The target is a tRNA methyltransferase from Bacillaceae, or possibly one domain of it. Its binding site was a mostly helical surface, rich in nonpolar side chains.

Target sequence: MKLFETIINMKLNRITTSELLSFSRQQGITLSNTEADHIVALLKGKSVNIFEQTERAKLLVQIEKIIGSERAKHIEQLFYSLTGN

Starting binder, a 126-residue nanobody: DVQLVESGGGLVQAGGSLRLSCAASGFDSDDSVMYWGRQAPGKGREWVSGIYWKNRLTAYASSVKGRFTISRDNAKNTLYLQMNNLKPEDTALYYCVKRELSGLSAILGPNGLDYWGQGTQVTVSS

A model of the two together, with the target as the first chain:
């Protein structure tokens, strides 16, 4: 079903730093304000389709550069949960 | 709490039309999806059509596209399904669902924030 994927991509395209910080806390992932700002810059206004494998992989590489591989692996697991893998 | 009550089902001949309603009540946000599902006897549930309440973005299953139209009346907090050119294979219990999408966590978690109606029967005869 494409409706739910479209809505998720729309929410990520408009994401704020406070929303990302709130989400990461709920997932047990600690982000500094600076780290969250940098991740938001990768998403906000970029129209990323996280359900497309190539776009998702590029995003994850960039996220890893900001927060390191340990926390990036947790985020990768969340993406797999969303995509049904 | 949100409560969903479907109406408008019945018996109709093939080629006919019906309009289903789902009245929603209780505290509610527009950051939600409402959708219709259906279940025929002895079959699994099938997603039919949904609408994102905030901006009216819609989607349809391929089996109903072009024949069914989803819509809403925001003032009455009511979801509609206009079903045209009905076929015997459309025979099912039709139910509405409301999924809350407030916050990013609500759309990612396995714990559904879904509210379910009890359904209304649609029977299409030859």
């Amino acid at each position: 079903m494409k409706l739910f994927e479209t809505i998720i991509n729309m929410k990520l395209n408009r994401i704020t730093t406070s929303e990302l910080l709130s989400f990461s806390r709920q997932q047990g992932i600690t982000l500094s304000n600076t780290e969250a700002d940098h991740i938001v810059a990768l998403l906000k206004g970029k129209s990323v389709n996280i359900f497309e494998q190539t776009e998702r992989a590029k995003l994850l590489v960039q996220i890893e550069k900001i927060i390191g591989s340990e926390r990036a692996k947790h985020i990768e697991q969340l993406f797999y949960s969303l995509t049904g893998n | 709490d949100v409560q969903l009550v479907e109406s408008g089902g019945g018996l109709v001949q093939a080629g006919g039309s019906l309009r289903l309603s789902c009245a929603a009540s209780g505290f509610d946000s527009d950051d939600s999806v409402m959708y219709w599902g259906r279940q025929a006897p002895g079959k699994g549930r099938e997603w039919v059509s949904g609408i994102y309440w905030k901006n009216r973005l819609t989607a349809y299953a391929s089996s109903v596209k072009g024949r069914f139209t989803i819509s809403r009346d925001n003032a009455k907090n009511t979801l509609y399904l206009q079903m045209n050119n009905l076929k015997p294979e459309d025979t099912a219990l039709y139910y509405c669902v409301k999924r809350e999408l407030s916050g990013l966590s609500a759309i990612l978690g396995p714990n559904g924030l879904d509210y379910w109606g009890q359904g209304t029967q649609v029977t299409v005869s030859s």

All structures and binding effects described here were predicted, not measured. Numbering runs sequentially along each chain rather than following an antibody scheme.

At the start, all three of the nanobody's binding loops (CDRs) met the target. Most contacts were nonpolar, although binder Asp31 formed a salt bridge with target Lys11. Each round made substitutions in the incumbent, the best design up to that point.

## Round 1: Ala59 and Leu101

Glycine went in place of Ala59, which rested on target Leu3 from CDR2, and valine in place of Leu101, which lay against target Phe4 and Ile7 from CDR3. So edited, the binder was predicted to bind more strongly, and it became the incumbent. Gly59 only grazed Leu3, while Val101 kept Ile7 and a backbone hydrogen bond to target Lys11. Reduced packing does not readily explain the gain.

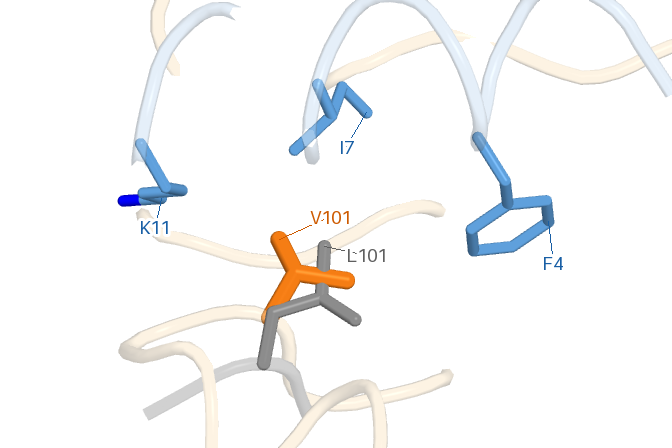
Valine (orange, new) in place of Leu101 (gray, old), with target Phe4, Ile7 and Lys11 (blue). The close-ups each come from a single predicted structure, whose polar contacts are dashed; some don't hold up in repeat predictions, and the text doesn't count them.

## Round 2: Gly50

Tyrosine was put in place of Gly50, a CDR2 residue just within reach of target Leu3. This binder fell far below the incumbent in the predictions and could not be placed confidently on the target. There was probably no room for a ring.

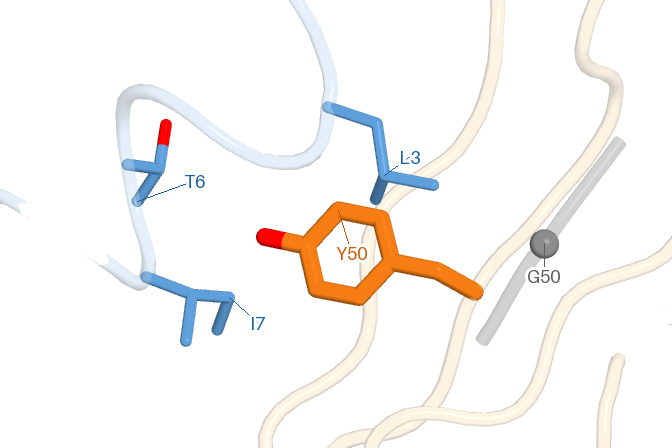
Tyrosine in place of Gly50, with target Leu3, Thr6 and Ile7.

## Round 3: Tyr52

Phenylalanine went in place of Tyr52, which leaned on target Ile7 from CDR2. The model indicated a much weaker interface, with no reliable binding arrangement. Only a hydroxyl had been removed, suggesting a polar role that the contact with Ile7 did not reveal.

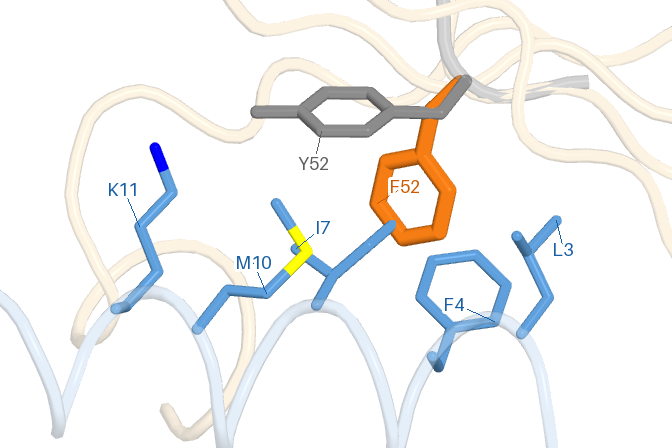
Phenylalanine in place of Tyr52, overlaid on the earlier pose, with target Ile7, Met10 and Lys11.

## Round 4: Ser102

Arginine stood in place of Ser102, a CDR3 residue that brushed target Lys11. The substitution was predicted to be about neutral and was not kept. Arginine made equally little contact, so its charge could probably stay in solvent.

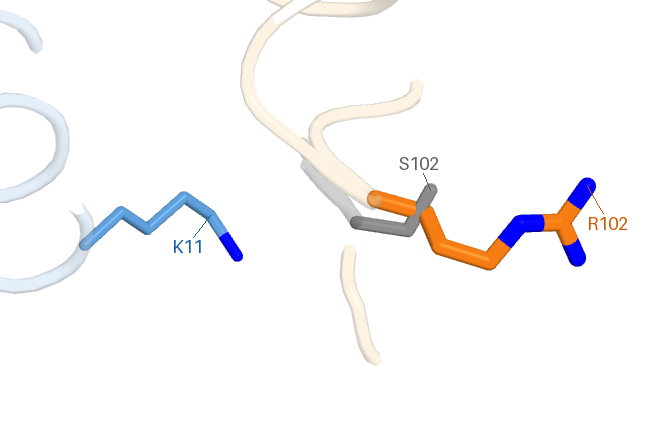
Arginine in place of Ser102, with target Lys11.

## Round 5: Leu108

Phenylalanine went in place of Leu108, which sat among target Ile8, Phe23 and Leu82. With this CDR3 substitution, the binder was expected to bind more strongly, and it became the incumbent. The ring kept the same partners and probably filled their nonpolar hollow better. Binder Tyr52 also gained a hydrogen bond to target Lys11.

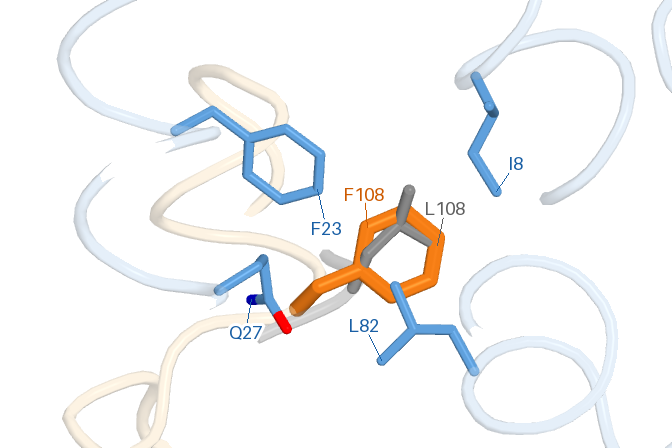
Phenylalanine in place of Leu108, with target Ile8, Phe23, Gln27 and Leu82.

## Round 6: Tyr35 and Leu57

This round put phenylalanine in place of Tyr35 (CDR1), which touched target Phe4, and aspartate in place of Leu57 (CDR2), which covered target Leu3 and Thr6. The variant badly underperformed the incumbent in the model, leaving its placement uncertain. Burying a charge against Leu3 would be costly, though the lost hydroxyl may also have mattered.

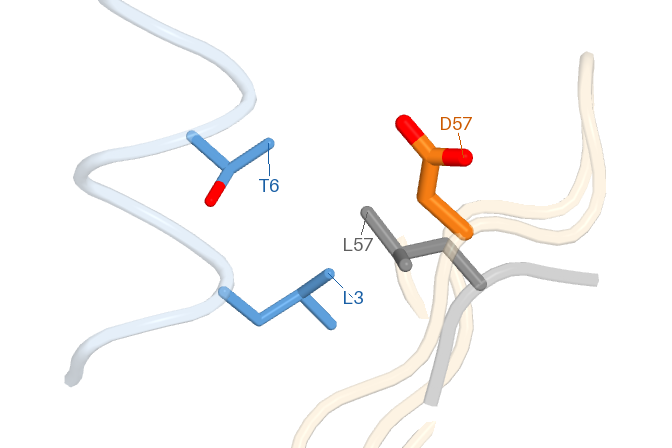
Aspartate in place of Leu57, with target Leu3 and Thr6.

## Round 7: Ser29, Gly59 and Pro110

Asparagine went in place of Ser29, alanine in place of Gly59 and isoleucine in place of Pro110. Ser29 had no lasting contact, while Gly59 and Pro110 skimmed target Leu3 and Gln26, respectively. The modelled interface weakened, and the incumbent stayed. Ala59 met Leu3 and Ile110 reached target Leu82, but binder Val101 lost target Ile7. These mixed changes singled out no cause.

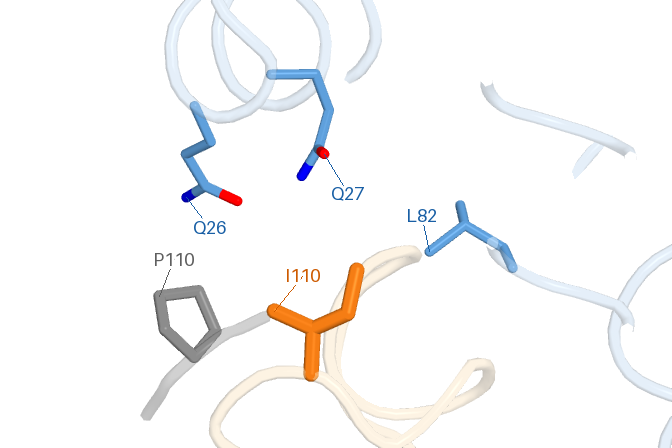
Isoleucine in place of Pro110, with target Gln26, Gln27 and Leu82.

## Round 8: Leu57 and Ser102

Phenylalanine was tried in place of Leu57, on target Leu3 and Thr6, with glutamine in place of Ser102, near target Lys11. The pair greatly hurt predicted binding. Phe57 traded Leu3 for target Met10, while Gln102 remained peripheral. Since position 102 had tolerated arginine, a poorly fitting ring at 57 seemed the likelier cause.

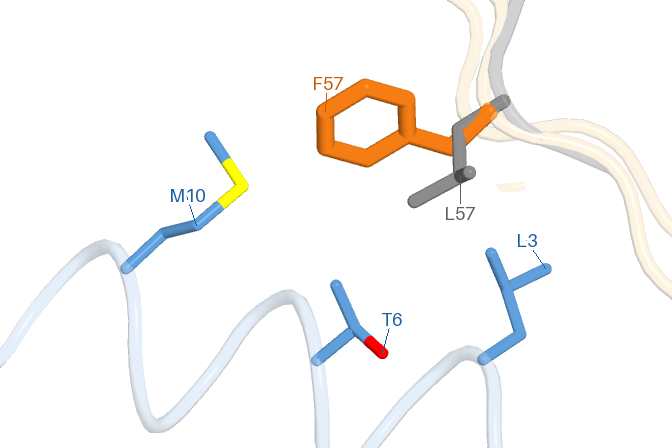
Phenylalanine in place of Leu57, with target Leu3, Thr6 and Met10.

## Round 9: Ile107 and Pro110

In CDR3, alanine went in place of Ile107, which contacted target Ile8, and isoleucine in place of Pro110, beside target Gln26. Edited this way, the binder was predicted to hold more tightly, and both substitutions were carried forward. Ala107 settled against target Lys11 and Ile110 against target Leu82. Ile110 had also appeared in a losing combination, so context probably mattered; the smaller alanine may have let the loop sit better.

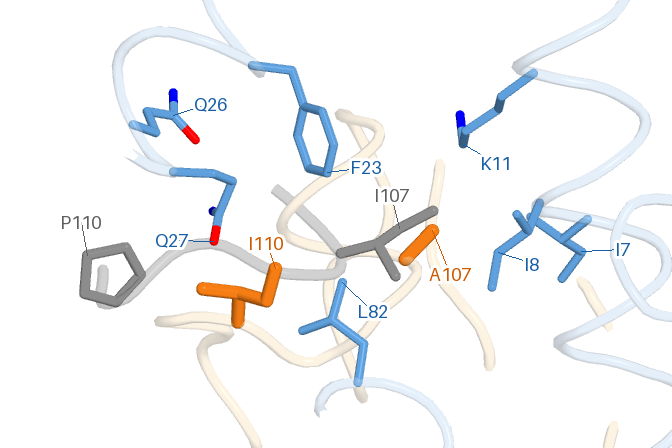
Alanine in place of Ile107 and isoleucine in place of Pro110, with target Ile8, Lys11, Gln26 and Leu82.

## Round 10: Gly59 and Ser102

Alanine went in place of Gly59 and threonine in place of Ser102, which lightly touched target Leu3 and Lys11, respectively. The binder bearing them performed like the incumbent in the predictions and was set aside. Both contacts stayed faint, suggesting that neither position contributed much.

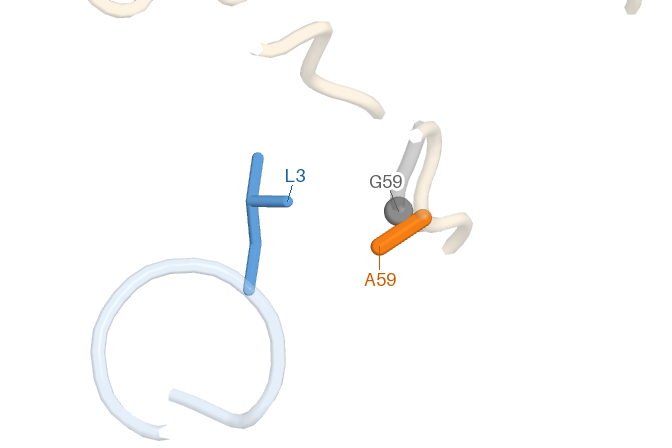
Alanine in place of Gly59, with target Leu3.

## Round 11: Leu104 and Phe108

In CDR3, phenylalanine stood in place of Leu104, which met target Leu12 and Phe23, and proline in place of Phe108, which met target Ile8, Phe23 and Leu82. According to the model, the interface weakened. Phe104 spread across all those residues and also target Lys11 and Ile15, while Pro108 moved to target Thr83 and Gly84. Losing the ring at 108 or constraining the loop may have outweighed the broader contact.

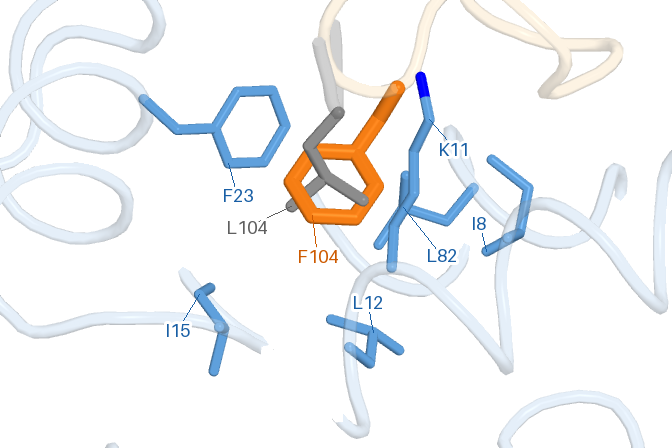
Phenylalanine in place of Leu104, with target Ile8, Lys11, Leu12, Ile15, Phe23 and Leu82.

## Round 12: Gly59 and Ser102

Histidine went in place of Gly59, at the edge of target Leu3, and lysine in place of Ser102, at the edge of target Lys11. The change was roughly neutral for computed binding and was not adopted. His59 rested on Leu3, and Lys102 scarcely engaged. Both positions apparently had room to spare.

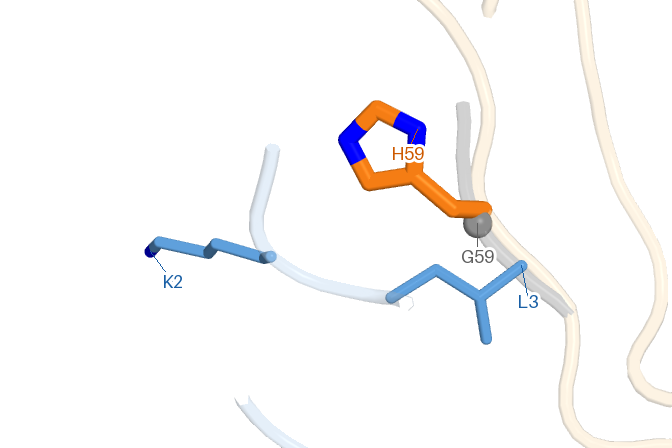
Histidine in place of Gly59, with target Lys2 and Leu3.

## Round 13: Val33

Phenylalanine was put in place of Val33, which pressed on target Phe4 from CDR1. With it, the binder was expected to bind far less strongly. The ring touched target Leu3, Phe4 and Ile7, but its bulk probably crowded an already snug region. More contact need not mean a better fit.

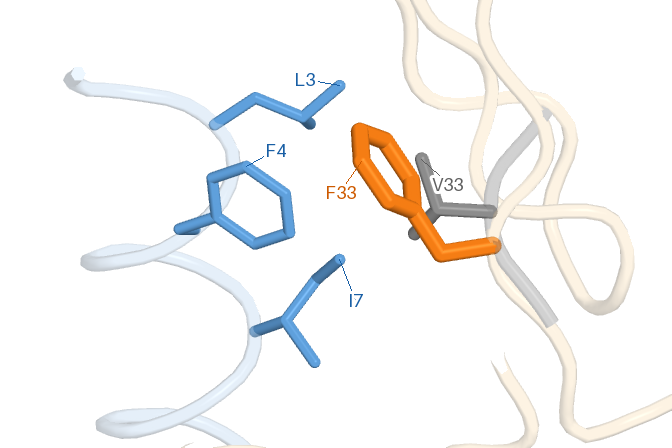
Phenylalanine in place of Val33, with target Leu3, Phe4 and Ile7.

## Round 14: Gly59, Val101 and Ile110

Alanine went in place of Gly59, isoleucine in place of Val101 and leucine in place of Ile110. On the target, Gly59 had grazed Leu3, Val101 had met Phe4 and Lys11, and Ile110 had met Leu82. The variant underperformed the incumbent in the model. Ala59 lay against Leu3, Ile101 exchanged Phe4 for target Ile7, and Leu110 kept Leu82. Given round 10, altered shape at 101 or 110 was the likelier cause.

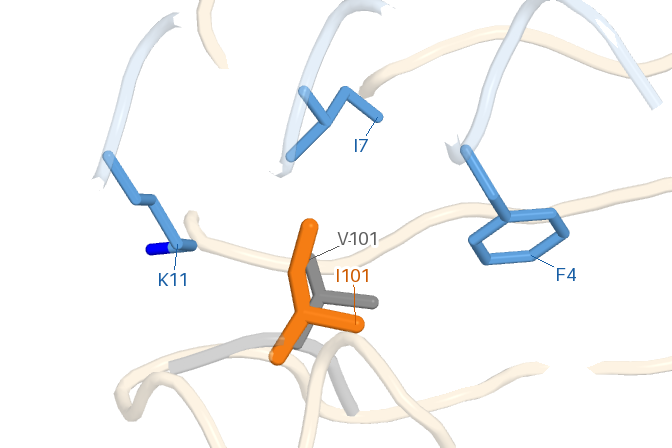
Isoleucine in place of Val101, with target Phe4, Ile7 and Lys11.

## Round 15: Phe108

Tyrosine was tried in place of Phe108, amid target Ile8, Phe23 and Leu82. The model pointed to a weaker interface. Tyr108 lost Phe23 and reached target Phe51, perhaps because the ring had to shift to accommodate a hydroxyl in nonpolar surroundings.

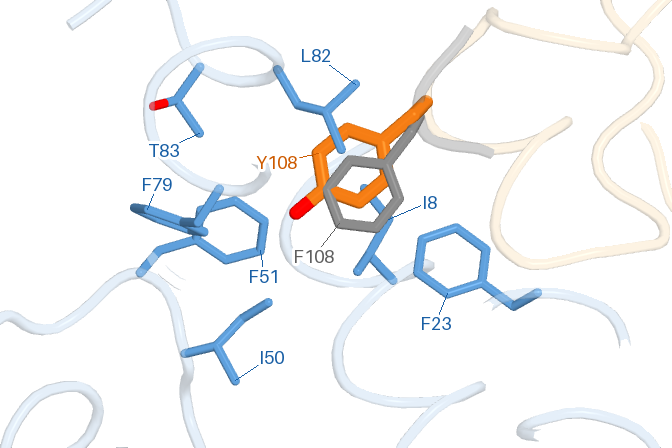
Tyrosine in place of Phe108, with target Ile8, Phe23, Phe51 and Leu82.

## Round 16: Ser102, Ser105 and Asp114

CDR3 received threonine in place of Ser102, glycine in place of Ser105 and glutamate in place of Asp114. Ser102 had brushed target Lys11, Ser105 had touched target Phe23 and hydrogen-bonded to target Gln26, and Asp114 had no regular partner. The combination helped predicted binding and became the incumbent. Gly105 only skimmed Phe23, and the other two gained nothing, so the contacts did not explain the result. Glycine may have eased strain in the loop.

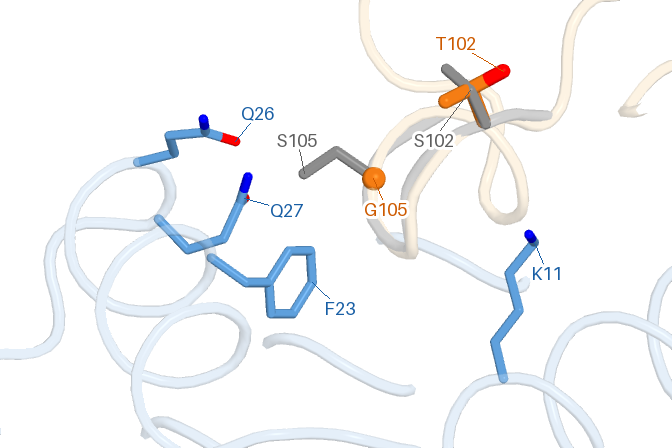
Glycine in place of Ser105 and threonine in place of Ser102, with target Lys11, Phe23, Gln26 and Gln27.

## Round 17: Asp28, Lys54 and Thr58

Threonine went in place of Asp28, leucine in place of Lys54 and isoleucine in place of Thr58. Only Thr58 had reached the target, faintly, at Leu3. So altered, the binder was predicted to bind about as strongly, and the incumbent stayed. Contacts were unchanged, as expected for positions outside the core.

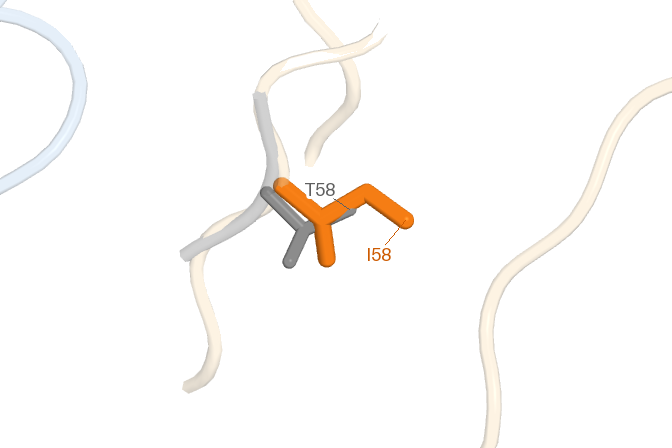
Isoleucine in place of Thr58, with no target residue near enough to draw.

## Round 18: Gly50, Tyr52 and Gly103

Alanine stood in place of Gly50, aspartate in place of Tyr52 and arginine in place of Gly103. Tyr52 had rested on target Ile7, while the glycines lay near target Leu3 and Lys11, respectively. This binder trailed the incumbent by far in the predictions. It shifted on the target: Asp52 formed a salt bridge with target Arg14, Ala50 and Arg103 made only glancing contacts, and binder Leu57 left target Leu3 and Thr6. The new charge pair apparently could not repay the disrupted packing.

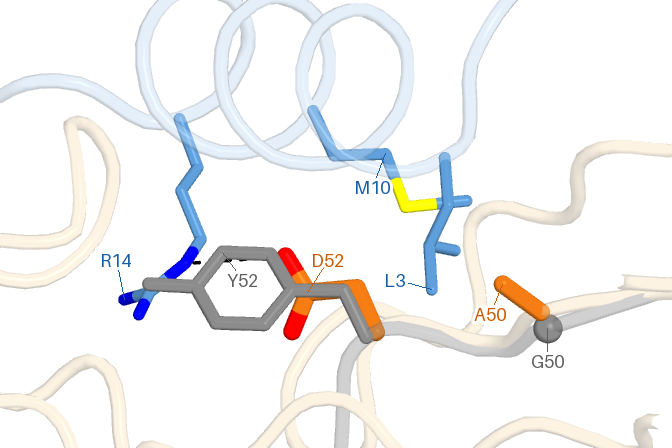
Aspartate in place of Tyr52 and alanine in place of Gly50, with the old binder overlaid on the new pose beside target Leu3, Met10 and Arg14.

## Round 19: Asp28 and Asn111

Threonine went in place of Asp28 and aspartate in place of Asn111, neither of which consistently met the target. The pair was about neutral for modelled binding and was not kept. Asp111 gained a hydrogen bond to target Gln26, which probably offered little over bonding to water.

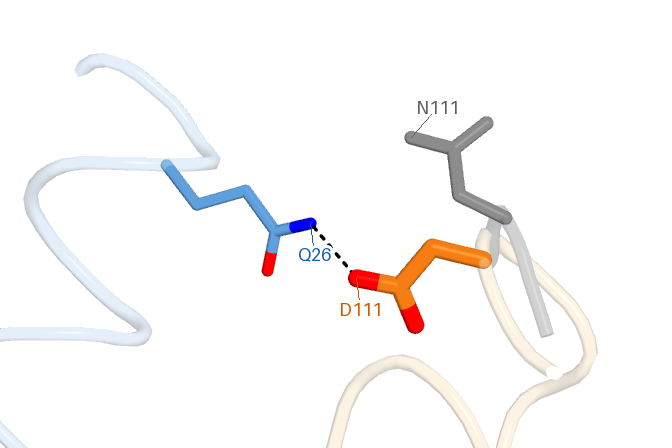
Aspartate in place of Asn111, with target Gln26.

## What the predictions favored

The best design came from round 16 and was predicted to bind far better than the start. It carried Gly59, Val101, Thr102, Gly105, Ala107, Phe108, Ile110 and Glu114.

Final sequence: DVQLVESGGGLVQAGGSLRLSCAASGFDSDDSVMYWGRQAPGKGREWVSGIYWKNRLTGYASSVKGRFTISRDNAKNTLYLQMNNLKPEDTALYYCVKREVTGLGAAFGINGLEYWGQGTQVTVSS

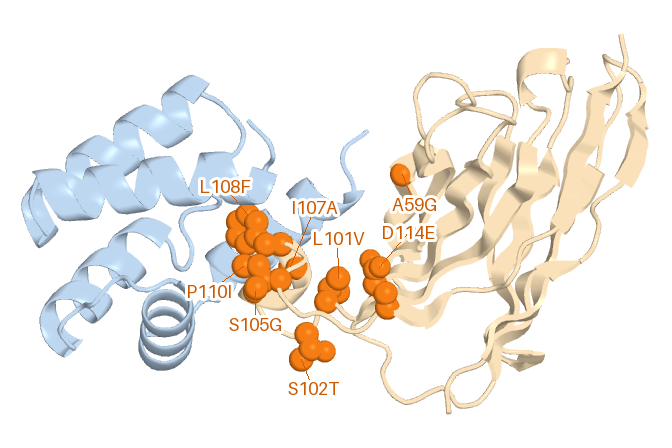
The final complex, with the target pale blue, the binder pale orange and the substituted side chains as orange spheres.

The predictions favored closely fitted nonpolar packing in two regions. Around target Leu3, Phe4 and Ile7, the preferred binder had compact valines at 33 and 101, leucine at 57, glycine at 50 and tyrosine, with its hydroxyl, at 52, supported by Tyr35, Trp47 and Arg99. Across target Ile8, Leu12, Phe23 and Leu82, it used Leu104, Ile110 and phenylalanine at 108, which beat both leucine and tyrosine. Target Lys11 was held by binder Asp31, Ala107 and the backbone of Val101.

Binder positions 59 and 102 tolerated varied side chains. The predictions argued against large rings at 33 and 50, removing the hydroxyl at 52 and adding one at 108. Less certainly, because they came with other substitutions, they also disfavored aspartate at 52 or 57, phenylalanine at 57 and proline at 108.